# Reading a minibinder interface one mutant at a time

A phenylalanine on a helix of the TNase-like domain-containing protein from Pollutimonas marks the site studied here. The first and third helices of a 68-residue minibinder converge on it.

Target sequence: MDGTVSGGRRVSASCVTDGPAGYVKVTRLLFCLILASTSGSAAGQICTISSVLDGDSLRVHCSQQEEMTQVRLAQIDAPELRQEHGKASRSFLRFICPVGMKVRIESRGQGQHKHTLGTVICNEINANIAMVMAGHAWAYSRYSPATKMHKLQDKARANHTGLWRRPDPVAPWEFRKMGR

Starting binder: MDEFEKFEPELIAMLKVMSEEERKKIKERLEKKIKEQEKKGKRSGSKKSREYKQLRFILKVMERFEEQ

Predicted starting complex, target first:
């Protein structure tokens, strides 16, 4: 009836459980040490702000890297610089994440060459959240419109905060279509 | 300082969007971080950092907000 597949657990090539004996222990220890040293995934990085490009983009220099990385703030979309409120949006991001500050970047996906999508923590402030709460960026979600970010946007809108002082602000993605 | 003061309206706007409980939690985190920065400065003898000054300014704005 049920196909009993005991091997549903994929062993990452190297951690096969063997029989007893200390002989096996030594082998497993060496094997795990090699894997640990080759493991490259990192949850967050400490980087230094090099410049604030606009309300949702930064350039940073991360430790142990020679080249700068461009970071896009995940889950938000800020007005373009040439768009209404765009310069104010950048100014606020520069206030909370000023040039020279050491910040923590939590990648939301392995970025392309020199580009990262992530959450930026500036002096204990979640910049992604702060931008939405202050009315300097729109909530943007690829998968679900009923996120915490959208609820924060609704509150900012209801209080006419920042860009929501206008009754019909143009979304950045709509603005970009107009100039194409 | 003077640089920070121009962002007080934005900080006030953020505080208005937050619930009272959220504001209390953030204030506690800021106070904890400020104490950590003061302790670090004493040991190293270093001057107050940009991060420390930012935290102090935000806390000052939060306290003014509460008095209203």

All structures and effects on binding are computed, not measured. Each mutant is compared with the baseline, the best design so far.

## Mutant 1: Q54→N

Binder Q54, in helix 3, hydrogen-bonds to target N123 and the backbone of F95 and I96. Is Q54→N affinity-enhancing, affinity-reducing or neutral?

Prediction: Affinity-enhancing. N54 keeps only the F95 backbone bond but now also rests against that residue. The shorter amide may fit more snugly, making up for the lost bonds. It joins the baseline.

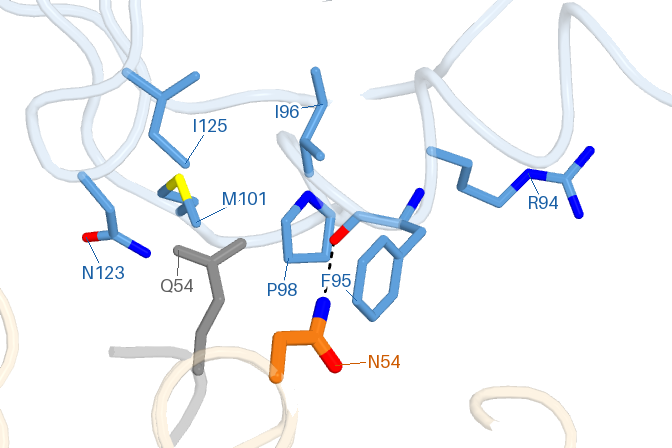
Q54→N near target F95, I96 and N123, with the old side chain gray, the new one orange and target residues blue. Only one of the repeated predictions is pictured each time, with dashes for its possible hydrogen bonds; the text follows the consensus of the predictions, so the two can differ.

## Mutant 2: F7→Y

Binder F7, in helix 1, lies against S91, F92 and F95 on the target helix. What is your verdict on F7→Y: a help, a hindrance or neither?

Prediction: A help. Y7 retains those contacts and hydrogen-bonds to the S91 backbone. Its hydroxyl probably adds a polar anchor without disturbing the ring's fit. Y7 is carried forward.

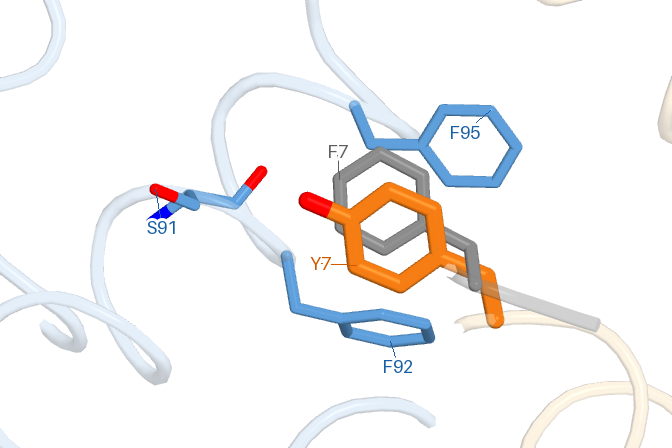
F7→Y beside target S91, F92 and F95.

## Mutant 3: E51→N

Binder E51, in helix 3, touches target P98 and M101. Does E51→N weaken the interaction?

Prediction: Yes, it weakens it. N51 only grazes P98, G100 and M101, so asparagine seems too short to cover this patch. E51 stays.

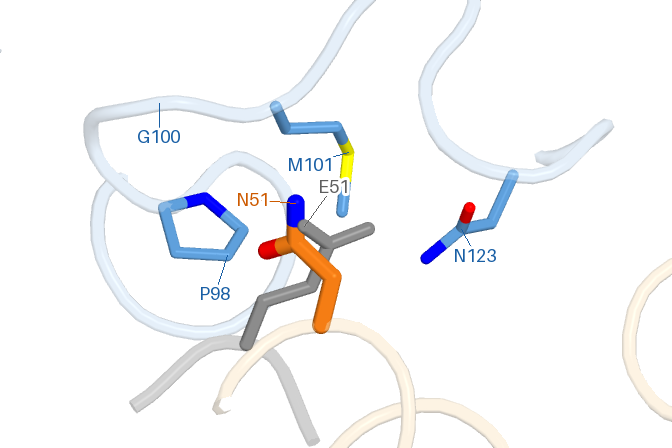
E51→N with target P98, G100, M101 and N123.

## Mutant 4: V17→I, R29→K and E51→L

Binder V17, in helix 1, touches target M133. R29, in helix 2, contacts N123 and E124 and hydrogen-bonds to the former, while E51 meets P98 and M101. Say we introduce V17→I, R29→K and E51→L together: gain, loss or no real change?

Prediction: A large loss. I17 extends its contacts to K155 and A156. K29 forms a salt bridge with E124 but leaves N123, and L51 keeps only M101. The lost contacts may outweigh the new ones, though no single mutation can be blamed. The baseline stands.

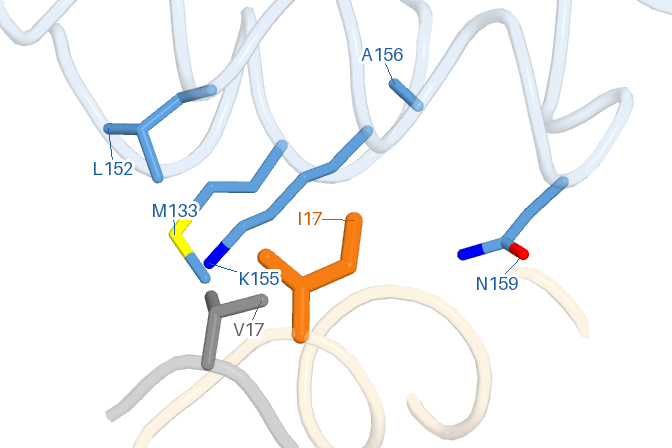
V17→I near target M133, K155 and A156.

## Mutant 5: I26→T

Binder I26, in helix 2, rests on the target loop at E124 and I125. Should I26→T be considered a gain-of-binding mutation?

Prediction: No, it loses a great deal of binding. T26 makes no lasting contact, and target N123 exchanges binder R29 for L55 as a packing partner. The smaller, polar threonine probably cannot replace isoleucine's hydrophobic contact with I125. I26 remains.

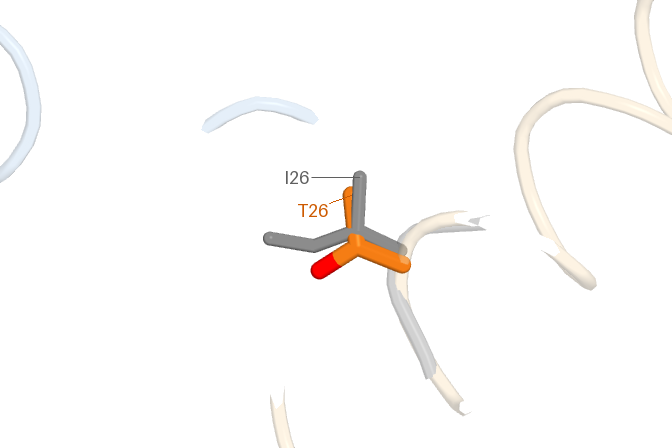
I26→T, with the old binder superimposed on the new pose.

## Mutant 6: M14→S

Binder M14, in helix 1, sits among target F92, A130, M133 and A134. How would you classify M14→S: affinity-enhancing, affinity-reducing or neutral?

Prediction: Strongly affinity-reducing. The mutant cannot be placed reliably on the target, so its contacts are unknown. A small, polar serine would presumably leave this hydrophobic patch unfilled. M14 is retained.

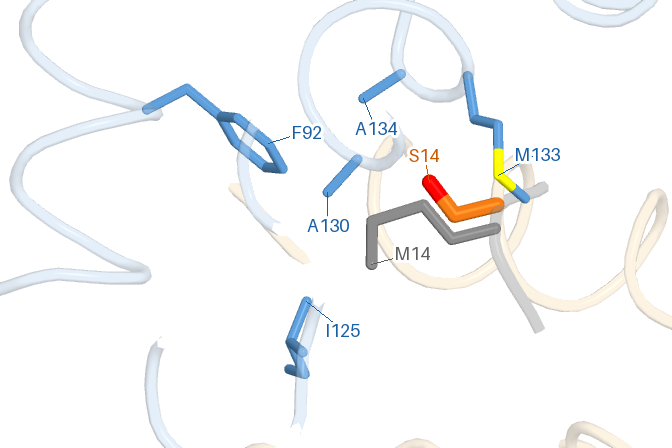
M14→S with target F92, A130, M133 and A134.

## Mutant 7: I26→Y

Binder I26 still contacts target E124 and I125. Would you call I26→Y a help, a hindrance or neither?

Prediction: A major hindrance. Y26 touches I125 but loses E124. Taken with the threonine result, this suggests that the loop suits a medium-sized aliphatic side chain better than a small polar one or a bulky ring. The baseline is unchanged.

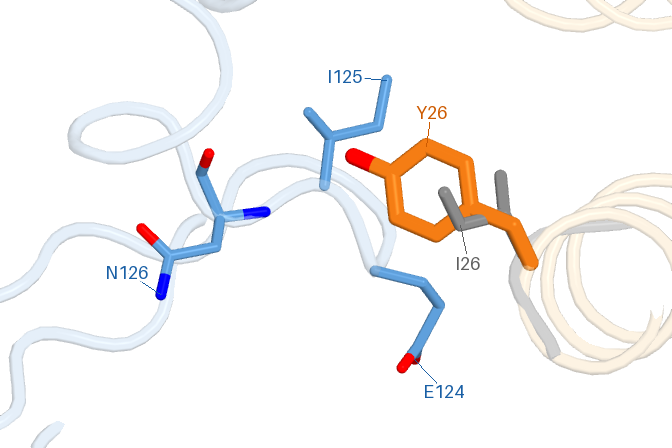
I26→Y near target E124, I125 and N126, with the old binder superimposed on the new pose.

## Mutant 8: Y7→M

Binder Y7 lies against target S91, F92 and F95 and bonds to the S91 backbone. Does Y7→M weaken the interaction?

Prediction: Yes, it does. M7 reaches the same residues without the hydrogen bond, and L55 again replaces R29 against target N123. A flexible chain lacking both ring and hydroxyl probably holds this surface less well. Y7 stays.

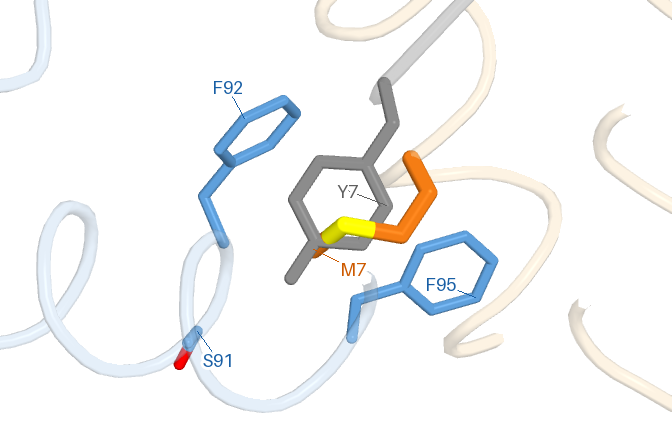
Y7→M beside target S91, F92 and F95.

## Mutant 9: L11→T

Binder L11, a helical turn beyond Y7, presses against target F95. Say we engineer in L11→T: gain, loss or no real change?

Prediction: A large loss. T11 scarcely reaches F95. Threonine likely gives the ring too little nonpolar cover, and it also favors helices less than leucine does. L11 is kept.

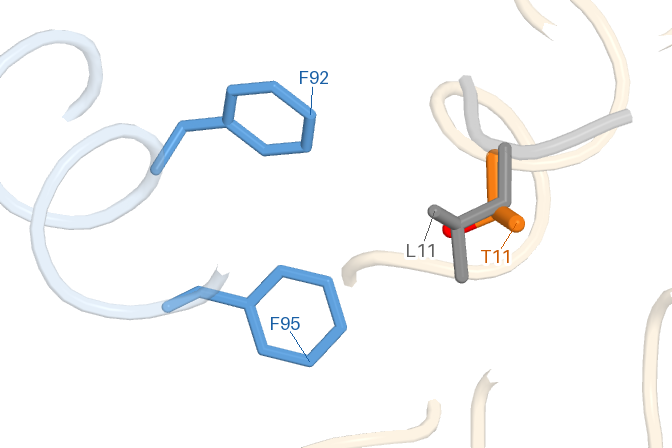
L11→T with target F92 and F95.

## Mutant 10: L55→K

Binder L55, in helix 3, only brushes target M101 and N123. Should L55→K count as a gain-of-binding mutation?

Prediction: No, it loses binding heavily. K55 retains a faint contact with N123, a change too small to explain the result. Leucine may help seat helix 3 in a way that charged lysine cannot. L55 remains.

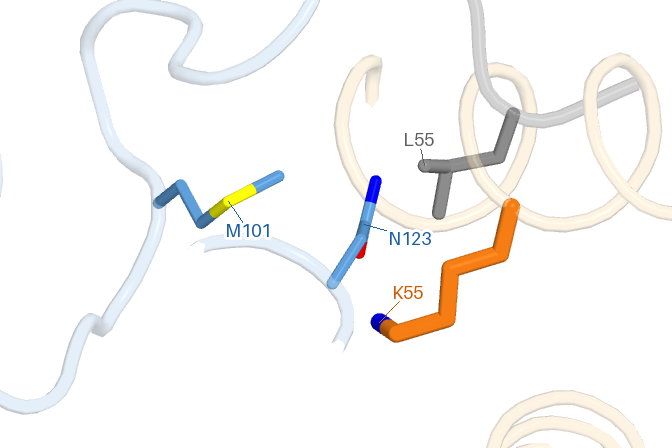
L55→K near target M101 and N123.

## Mutant 11: Y7→L

Binder Y7 spans target S91, F92 and F95, with its hydrogen bond to the S91 backbone. Is Y7→L affinity-enhancing, affinity-reducing or neutral?

Prediction: Affinity-reducing. L7 contacts only F95. Phenylalanine, methionine and leucine all trail tyrosine, suggesting that hydrophobicity alone is not the best answer here and that the hydroxyl matters. The baseline keeps Y7.

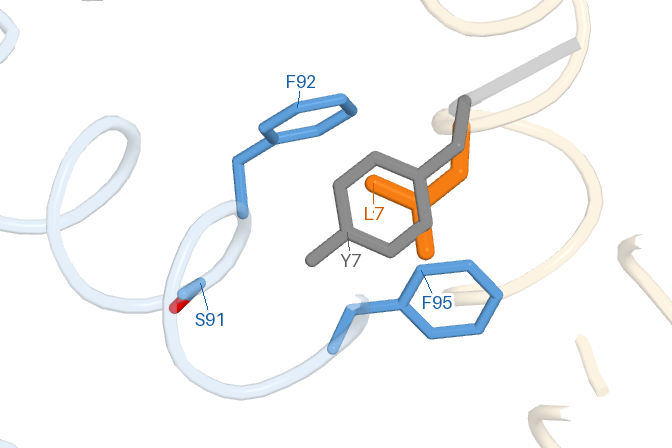
Y7→L beside target S91, F92 and F95.

## Mutant 12: E10→D, V17→I and K40→A

Binder E10, in helix 1, touches target A134 and hydrogen-bonds to H136. V17 meets M133, while K40, in helix 2, has no regular target partner. What is your verdict on E10→D, V17→I and K40→A together: help, hindrance or neither?

Prediction: A help. D10 keeps the H136 bond and trades A134 for F92, I17 adds K155 and A156, and A40 stays off the target. Binder Y7 gains a bond to S91, while E51 and L55 replace R29 against target N123.

A closer fit along helix 1 is plausible, but the credit cannot be divided, and I17 also appeared in the much poorer mutant 4. All three mutations enter the baseline.

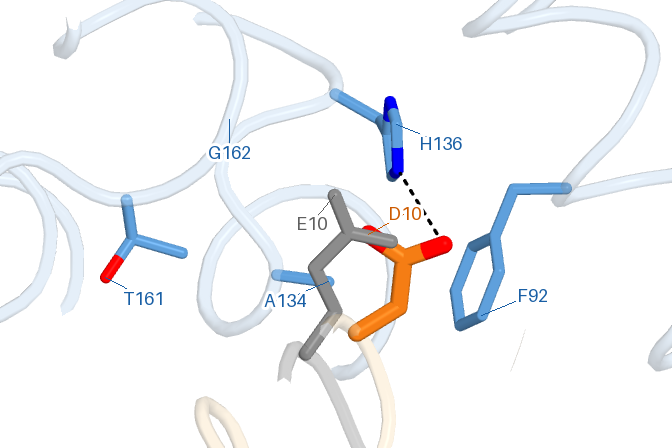
E10→D with target F92, A134 and H136.

## Mutant 13: I17→V, K35→A and L55→K

Binder I17 contacts target M133, K155 and A156, L55 now rests on N123, and K35, in helix 2, has no lasting contact. Do I17→V, K35→A and L55→K together weaken the interaction?

Prediction: Yes, they weaken it. V17 loses A156, K55 still meets N123, and A35 remains clear of the target. Binder M14 also loses F92 and A134, and E51 loses N123. L55→K is a suspect because it fares badly alone, though the other mutations may contribute. None is adopted.

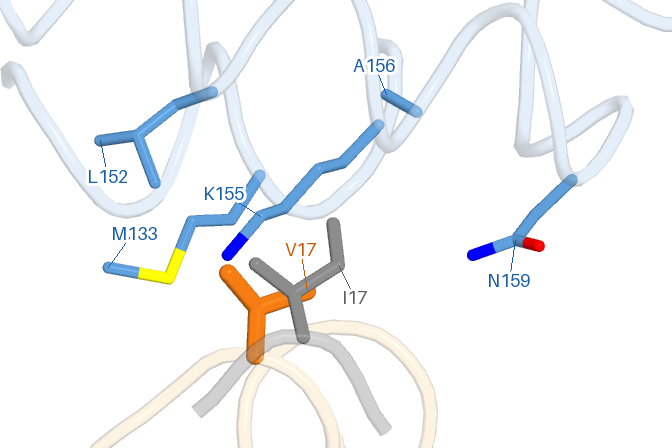
I17→V near target M133, K155 and A156.

## Mutant 14: D10→S and R64→E

Binder D10 touches target F92 and H136 and hydrogen-bonds to the histidine. R64, in helix 3, has no steady partner on the target. Say we combine D10→S and R64→E: gain, loss or no real change?

Prediction: A gain. S10 keeps the F92 contact and H136 bond, so that bond apparently needs no negative charge. E64 stays off the target. Binder L11 picks up F92 and R29 bonds to N123, while I17 loses A156, and E51 and L55 no longer lie closely against N123.

The smaller serine may let helix 1 settle, or the charge reversal may act indirectly. Their effects cannot be separated, and both are carried forward.

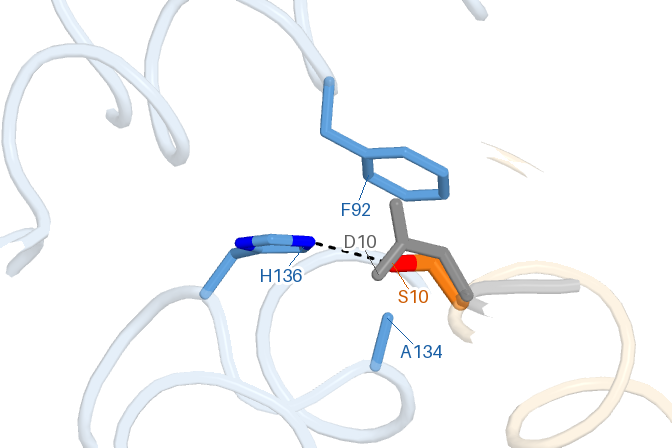
D10→S with target F92, A134 and H136.

## Mutant 15: L55→Y

Binder L55 is again in only light contact with target M101 and N123. Should L55→Y be considered a gain-of-binding mutation?

Prediction: No, it loses binding. Y55 contacts I96, M101 and N123 and hydrogen-bonds to the backbone of I96 and C122. Binder I17, K33 and R50 gain contacts with A156, N123 and P98, respectively. However, I26 leaves E124 and I125, and R29 loses its N123 bond. The bulky ring may win local contacts at the cost of displacing helix 2. L55 stays.

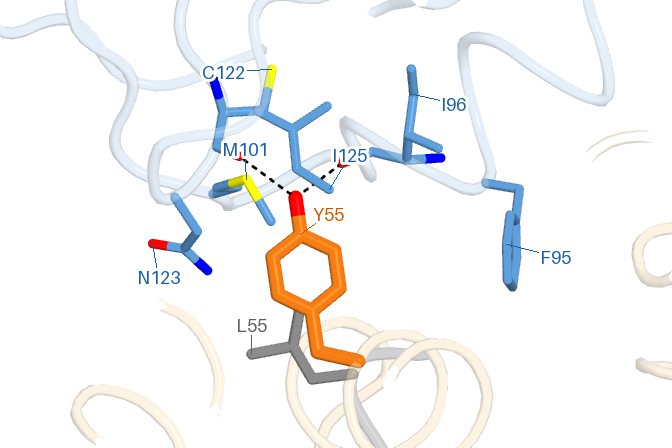
L55→Y among target I96, M101, C122 and N123.

## What this target wants

Mutant 14 is the best design overall, with a confidently modelled interface and predicted binding far better than the start. It carries F7→Y, E10→S, V17→I, K40→A, Q54→N and R64→E.

Final binder: MDEFEKYEPSLIAMLKIMSEEERKKIKERLEKKIKEQEKAGKRSGSKKSREYKNLRFILKVMEEFEEQ

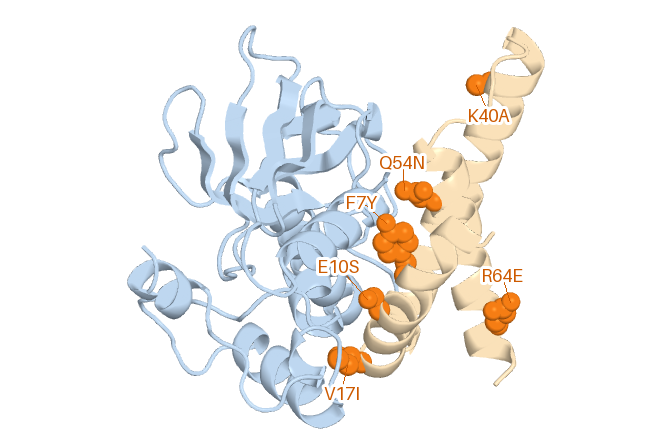
The final complex, with the target pale blue, the binder pale orange and side chains that differ from the start as orange spheres.

The predictions favor hydrophobic cover for the target's helices. Binder F4, Y7, L11 and I58 surround F95, and M14 fills the patch formed by F92, A130, M133 and A134. Tyrosine is preferred at binder position 7, where it also bonds to S91, and asparagine beats glutamine at 54, beside the F95 backbone. S10, bonded to H136, and I17, against M133 and K155, are compatible choices whose separate benefits remain untested.

At the target loop from N123 to I125, the predictions favor keeping binder I26, with E51 and L55 nearby. Binder R29 and E51 bond to N123, and K25 pairs with E124. They argue against small polar replacements at binder positions 11, 14 and 26, asparagine at 51, lysine at 55, and tyrosine at 26 or 55. Extra contacts at one position are best avoided when they cost the fit elsewhere.